Side-chain replacements in an antibody Fv against 5-carboxymethyl-2-hydroxymuconate isomerase

The target was 5-carboxymethyl-2-hydroxymuconate isomerase from Gammaproteobacteria.

Target sequence: MPHCILEYSAGVARQISKLSLLEAVFQGAQDSTLFADDDIKTRAICFDDYSCGANLQSVEGHEFVHVEIKILAGRNLEQRTTLSQQVLNRLSLLAISNLSMTVQITEIERQSYAKTIG

Starting Fv, numbered sequentially along each chain: VH: QVQLQESGPGLVKPSETLSVTCTVSGGSSSNIITLWGWIRQPPGKGLEWIGSIINGRKTLYNPSLKSRVTISVDTSKNQFSLKLSSVTAADTAVYYCARVDYLTPRSSGGGGVKPFDHWGQGTLVTVSS VL: DIQMTQSPSTLSASVGDSVTITCRASQSITNYLAWYQQKPGKAPKLLIYKASTLQSGVPSRFSGSGSGTEFTLTISSLQPDDFATYYCQQHFTFLPTFGQGTKLEIK

A model of the two together, with the target as the first chain:
Amino acid sequence: MPHCILEYSAGVARQISKLSLLEAVFQGAQDSTLFADDDIKTRAICFDDYSCGANLQSVEGHEFVHVEIKILAGRNLEQRTTLSQQVLNRLSLLAISNLSMTVQITEIERQSYAKTIG
Amino acid sequence: QVQLQESGPGLVKPSETLSVTCTVSGGSSSNIITLWGWIRQPPGKGLEWIGSIINGRKTLYNPSLKSRVTISVDTSKNQFSLKLSSVTAADTAVYYCARVDYLTPRSSGGGGVKPFDHWGQGTLVTVSS
Amino acid sequence: DIQMTQSPSTLSASVGDSVTITCRASQSITNYLAWYQQKPGKAPKLLIYKASTLQSGVPSRFSGSGSGTEFTLTISSLQPDDFATYYCQQHFTFLPTFGQGTKLEIK
Repeated sequence: MPHCILEYSAGVARQISKLSLLEAVFQGAQDSTLFADDDIKTRAICFDDYSCGANLQSVEGHEFVHVEIKILAGRNLEQRTTLSQQVLNRLSLLAISNLSMTVQITEIERQSYAKTIG
Repeated sequence: QVQLQESGPGLVKPSETLSVTCTVSGGSSSNIITLWGWIRQPPGKGLEWIGSIINGRKTLYNPSLKSRVTISVDTSKNQFSLKLSSVTAADTAVYYCARVDYLTPRSSGGGGVKPFDHWGQGTLVTVSS
Repeated sequence: DIQMTQSPSTLSASVGDSVTITCRASQSITNYLAWYQQKPGKAPKLLIYKASTLQSGVPSRFSGSGSGTEFTLTISSLQPDDFATYYCQQHFTFLPTFGQGTKLEIK
């Protein structure tokens, strides 16, 4: 664990590859030093129907990237803040114009989490 | 080794546009994301970040200056430039260009953005009638 | 914006003294705090990053500590070359901010 879920607008896909986005999220999670590399899981969803701002007119190229990072409960606020900021920093290195970027940390109940290794 | 050198006009009249250019030589890297920044220092005052350009394409600006600042790159000349419009005496400063490399994920207890570790010598620009 | 506040603004000391300079952030920056030294007419020089990591070539009499919102730079056994102005900078975000500086003067 963590599960890193990247949501992005179609206009982002025209500017940078999905692989580059996923790599940035992976590297940001690594930068936090909270996880072993093999535990970090990333995935992405592209949205063709979206708005950023007042109207549904995104012709001006206002785009978004949002990352939800699900982690087991138990990390303190500084650890969670480091995680979100380091992922945001790696995404900020990407050359994407007119972009709103956000990162959210979601804590998952440890007692009900099930895992197996194949 | 990376070397940075600023060049500027020395003197600019109020209300005009201040323009400074940073020429980069040596140590060019083809394999990593590079962040270039402009920082200024009024005489006898502290340091103020103006803005940065990432990979020659993405710009980030200090919100207090954003309406007046443009940063651009000429990759054929290894130059990046600062333009600050509608200047006043308050814009009199030494203008520095600087470079950031980023840390690897495992170095020094984790990765992340490194602070400005390569600076030019600075160029004084005076705004006066 | 993350505001950085340094204290003191000016510090007088003698060669051989040990001094401490403090930097405070308006919100947690974890350990992403840098220290610079600047001499008159020269560009800033990076001394320390990540609160306590010495930049290559920096003498070990410079040390840094802190996390969260409170940070210190300590210079032990001051040398004549250490009399300069020192700046802190947060490098936690891509919107970097600097402290206002601390001038270290010879007594």

All structures and binding outcomes described here were predicted by computation, not measured.

The first variant combined heavy-chain K58->L with light-chain F92->L, and the predicted effect was negative. Neither it nor the starting Fv could be placed reliably on the target, so no contact explained the difference. The starting Fv remained the working design.

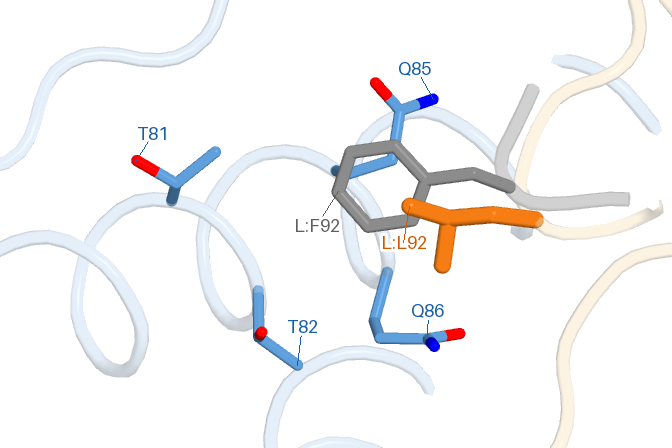
Light-chain F92->L is shown with the old side chain in gray, the new one in orange, and target T81, T82, Q85 and Q86 in blue. Only one of the repeated predictions is pictured each time, with dashes for its possible hydrogen bonds; some don't hold up in repeat predictions, and the text doesn't count them.

With heavy-chain V113->I, in CDR-H3, predicted binding was much stronger. The Fv now took up a defined position, with the isoleucine resting against target N89. Isoleucine keeps the branching of valine and adds one carbon, which may have supplied the reach needed to meet the target helix. This variant became the working design.

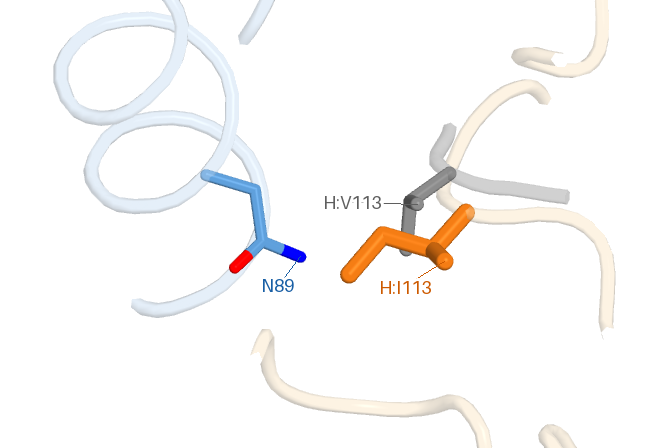
Heavy-chain V113->I is shown beside target N89.

Heavy-chain K58->L was next paired with light-chain N31->K, and the modelled interface deteriorated sharply. Heavy-chain K58, in CDR-H2, had donated a hydrogen bond to the backbone of target S92, while light-chain N31, in CDR-L1, had made no consistent contact. The variant had no reliable binding mode, and the loss could not be assigned to either replacement. Neither was kept.

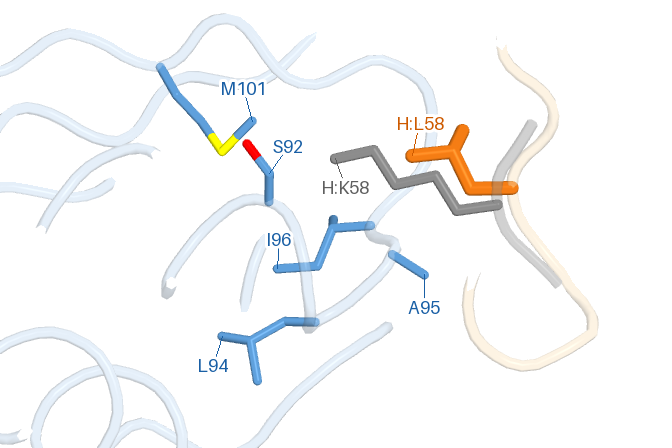
Heavy-chain K58->L is shown with target S92, L94, A95, I96 and M101.

Heavy-chain G111->L, in CDR-H3, was expected to give a far weaker binder. The glycine had formed a main-chain hydrogen bond with the backbone of target D31; with leucine, the Fv no longer settled on the target. Such a close approach probably left little room for a side chain, or required a conformation that glycine adopts most easily. Glycine was retained.

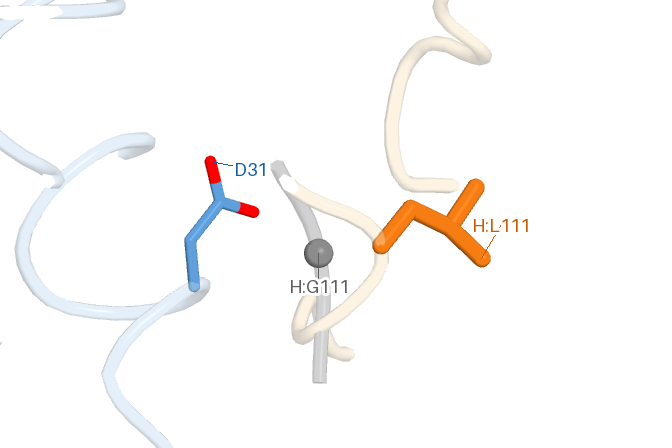
Heavy-chain G111->L is shown next to target D31.

When heavy-chain K58->L was combined with heavy-chain V100->T, the modelled interface improved. Position 58 exchanged its hydrogen bond to target S92 for packing against target A95, a natural nonpolar partner for leucine. Position 100, in CDR-H3, had no persistent target contact before or after. Elsewhere, heavy-chain I54 and I113 lost their packing on target L93 and N89, respectively. Since K58->L had also appeared in two unfavorable variants, its value seemed to depend on the accompanying changes, or the threonine helped indirectly. Both replacements were carried forward.

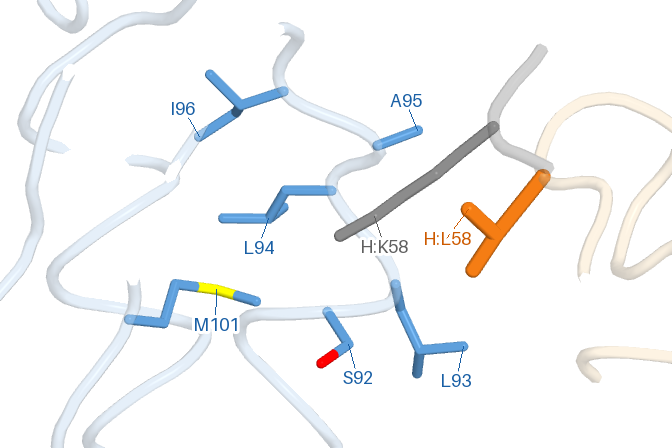
Heavy-chain K58->L is shown among target residues including S92, L93 and A95.

Heavy-chain I113->N together with light-chain T93->E had a strongly negative predicted effect. The isoleucine had grazed target N89, and the threonine, in CDR-L3, had lightly touched target Q85 and N89. Afterwards no dependable complex emerged. An amide and a carboxylate are both costly to remove from water without good partners, so either might have been responsible. The variant was set aside.

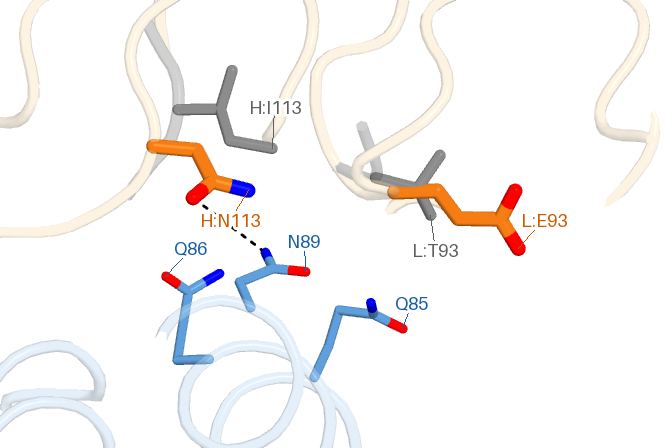
Heavy-chain I113->N and light-chain T93->E are shown with target Q85, Q86 and N89.

For heavy-chain Y102->W with light-chain F94->Q, predicted binding was much weaker. In CDR-H3, tryptophan lay against target R90 and L93, as tyrosine had. In CDR-L3, the phenylalanine had covered target N89, S92 and L93, whereas glutamine made hydrogen bonds to target Q85 and S92. Heavy-chain I54 and light-chain F92 and T93 gained packing, while light-chain T30 lost its packing on target T81. Exposed hydrogen bonds may have been a poor exchange for an aromatic face, although the bulkier tryptophan could also have contributed. The working design stayed as it was.

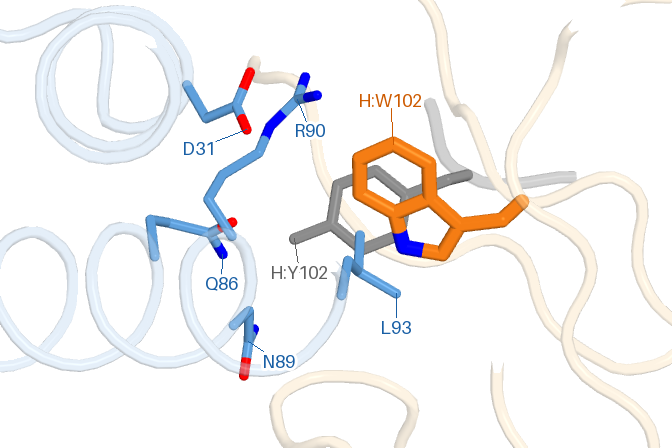
Heavy-chain Y102->W is shown with target D31, Q86, N89, R90 and L93.

Light-chain S28->L and Y32->L, both in CDR-L1, made the modelled interface deteriorate severely. The serine had no regular partner on the target, and the tyrosine only brushed target Q86, yet the variant could not be positioned with confidence. These sparse contacts did not account for so large a change. Both replacements were dropped.

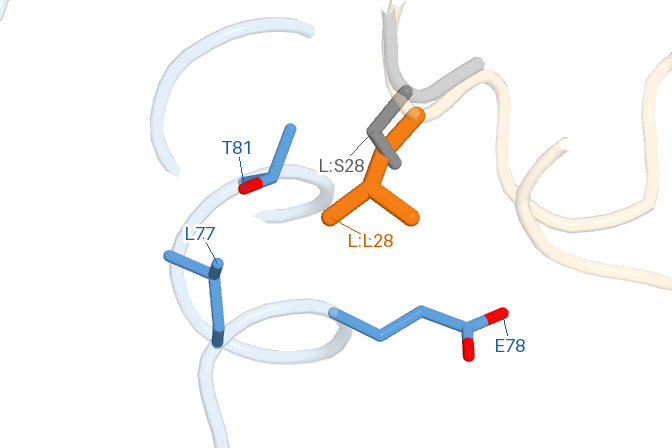
Light-chain S28->L is shown with target L77, E78 and T81.

The variant carrying heavy-chain L35->I and light-chain T93->N was expected to be a stronger binder. Heavy-chain position 35, in CDR-H1, made no sustained target contact in either form, and the asparagine skimmed target Q85 and N89 just as threonine had. The contacts thus left the gain unexplained. Both replacements entered the working design.

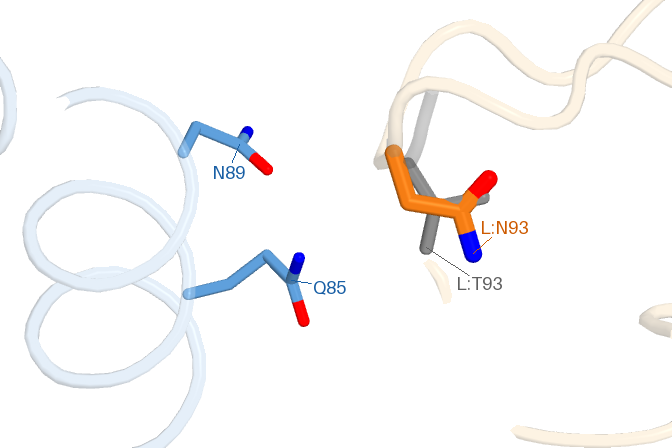
Light-chain T93->N is shown beside target Q85 and N89.

With heavy-chain I54->Y and G112->K, the predicted effect was strongly negative. The isoleucine, in CDR-H2, was by then packed against target L93 again, but tyrosine scarcely met that residue. The lysine formed a salt bridge with target D31, where the CDR-H3 glycine had made only glancing contact with target D31 and Q86. The Fv also bound in a different orientation, suggesting that the added bulk did not fit the earlier arrangement. Despite its new charge pair, the variant was discarded.

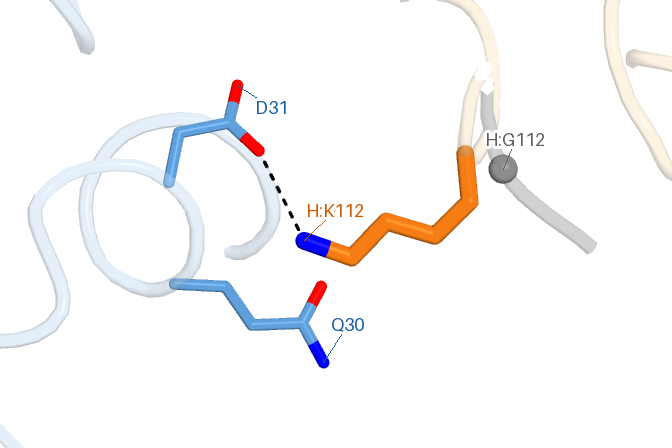
Heavy-chain G112->K is shown with target Q30 and D31, with the old binder superimposed on the new pose.

Heavy-chain I33->V with heavy-chain S108->G gave weaker predicted binding. Valine preserved the CDR-H1 contact with target L93, and position 108 had no stable target contact in either form, but heavy-chain P105 ceased to pack against target D31. Glycine may have loosened CDR-H3, or the smaller valine may have fitted less snugly. Neither was adopted.

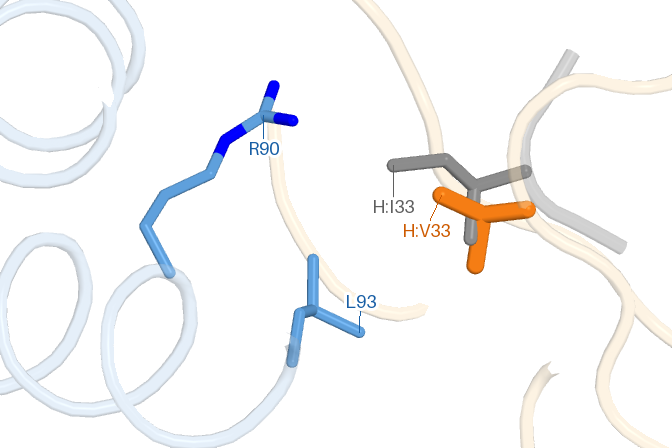
Heavy-chain I33->V is shown with target R90 and L93.

After heavy-chain S108->P and light-chain N31->K, the modelled interface improved. Neither position engaged the target consistently before or after, but the backbone of heavy-chain G111 gained a hydrogen bond to target Q86. Proline restricts backbone motion and may have steadied CDR-H3, a reading compatible with the earlier glycine result, though neither was tested alone. Both replacements were kept.

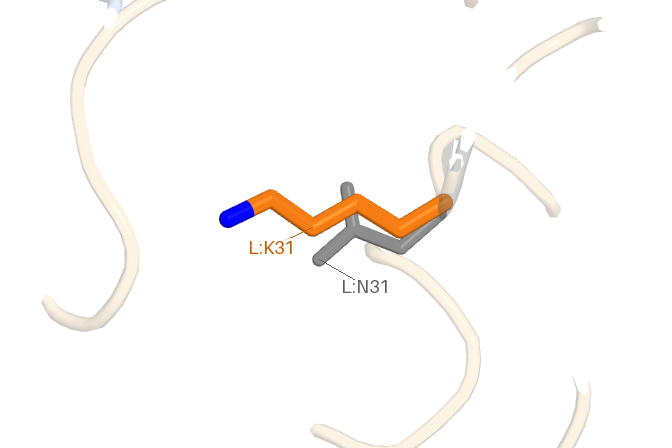
Light-chain N31->K is shown with no target residue near enough to be drawn.

Heavy-chain G110->Y and light-chain T30->H were expected to yield a much weaker binder. The CDR-H3 glycine had lain at the fringe of target D31 and T33. The CDR-L1 threonine had nestled against target E78 and T81 while hydrogen-bonding to target T82. The variant had no well-defined placement, perhaps because one or both rings crowded sites suited to small residues. The working design was unchanged.

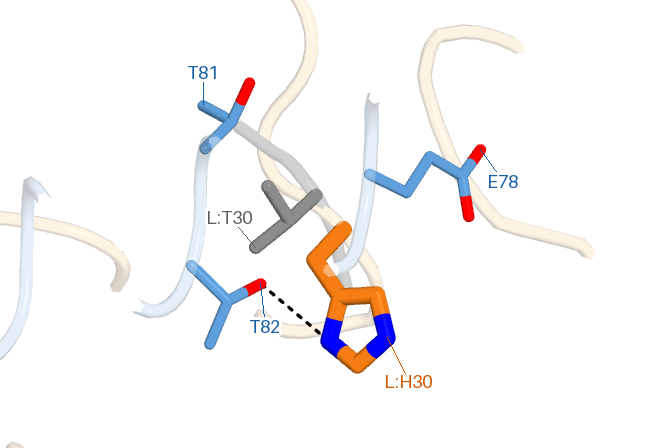
Light-chain T30->H is shown with target E78, T81 and T82.

Pairing heavy-chain L103->R with light-chain Y32->H made predicted binding far weaker. In CDR-H3, arginine made only marginal contact with target D31 and R90, as leucine had. Histidine did not keep the hydrogen bond that light-chain Y32 had by then formed with target Q86, and heavy-chain G111 lost its bonds to target D31 and Q86. Heavy-chain Y102 gained a hydrogen bond to target D31 and packing on target N89, apparently too little to offset the disrupted network. The pair was not retained.

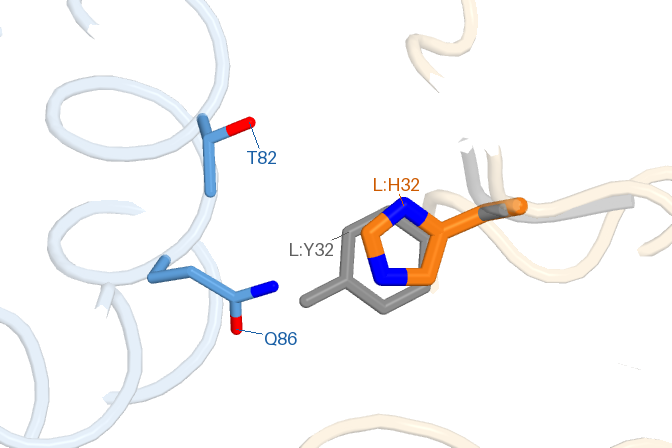
Light-chain Y32->H is shown beside target T82 and Q86.

The best design overall carried heavy-chain L35->I, K58->L, V100->T, S108->P and V113->I, with light-chain N31->K and T93->N. Its interface was modelled with confidence, and its predicted binding was far stronger than that of the starting Fv.

Final sequences: VH: QVQLQESGPGLVKPSETLSVTCTVSGGSSSNIITIWGWIRQPPGKGLEWIGSIINGRLTLYNPSLKSRVTISVDTSKNQFSLKLSSVTAADTAVYYCARTDYLTPRSPGGGGIKPFDHWGQGTLVTVSS VL: DIQMTQSPSTLSASVGDSVTITCRASQSITKYLAWYQQKPGKAPKLLIYKASTLQSGVPSRFSGSGSGTEFTLTISSLQPDDFATYYCQQHFNFLPTFGQGTKLEIK

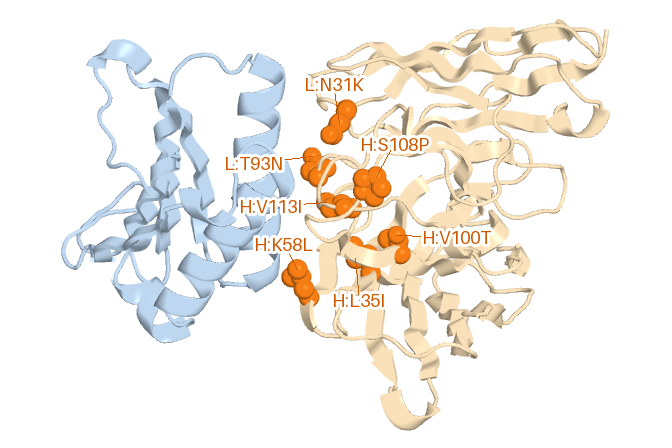
The whole final complex is shown with the target in pale blue, the binder in pale orange, and side chains that differ from the start as orange spheres.

Taken together, the predictions favored nonpolar and aromatic side chains around target L93: heavy-chain I54, L58 and Y102 and light-chain F94, which between them also covered target N89, R90, S92 and A95. In CDR-H3 they favored isoleucine over valine at heavy-chain 113, heavy-chain P105 against target Q30 and D31, and glycine at heavy-chain 111, whose backbone bonded to target D31 and Q86. Light-chain T30 supplied a small polar side chain at target E78, T81 and T82, and light-chain Y32 and S67 offered hydrogen bonds to target Q86 and E78, respectively. Light-chain F92 laid an aromatic side chain against target T81 and Q85 and bonded through its backbone to target N89.

The predictions disfavored bulk at heavy-chain glycines 110 to 112, larger rings at heavy-chain 54 and 102 or a ring at light-chain 30, removal of the existing light-chain aromatics, and charge at heavy-chain 103 or light-chain 93. Apart from heavy-chain G111->L, these cautions rested on paired replacements. New hydrogen bonds or a salt bridge were not enough when established packing or backbone contacts were lost.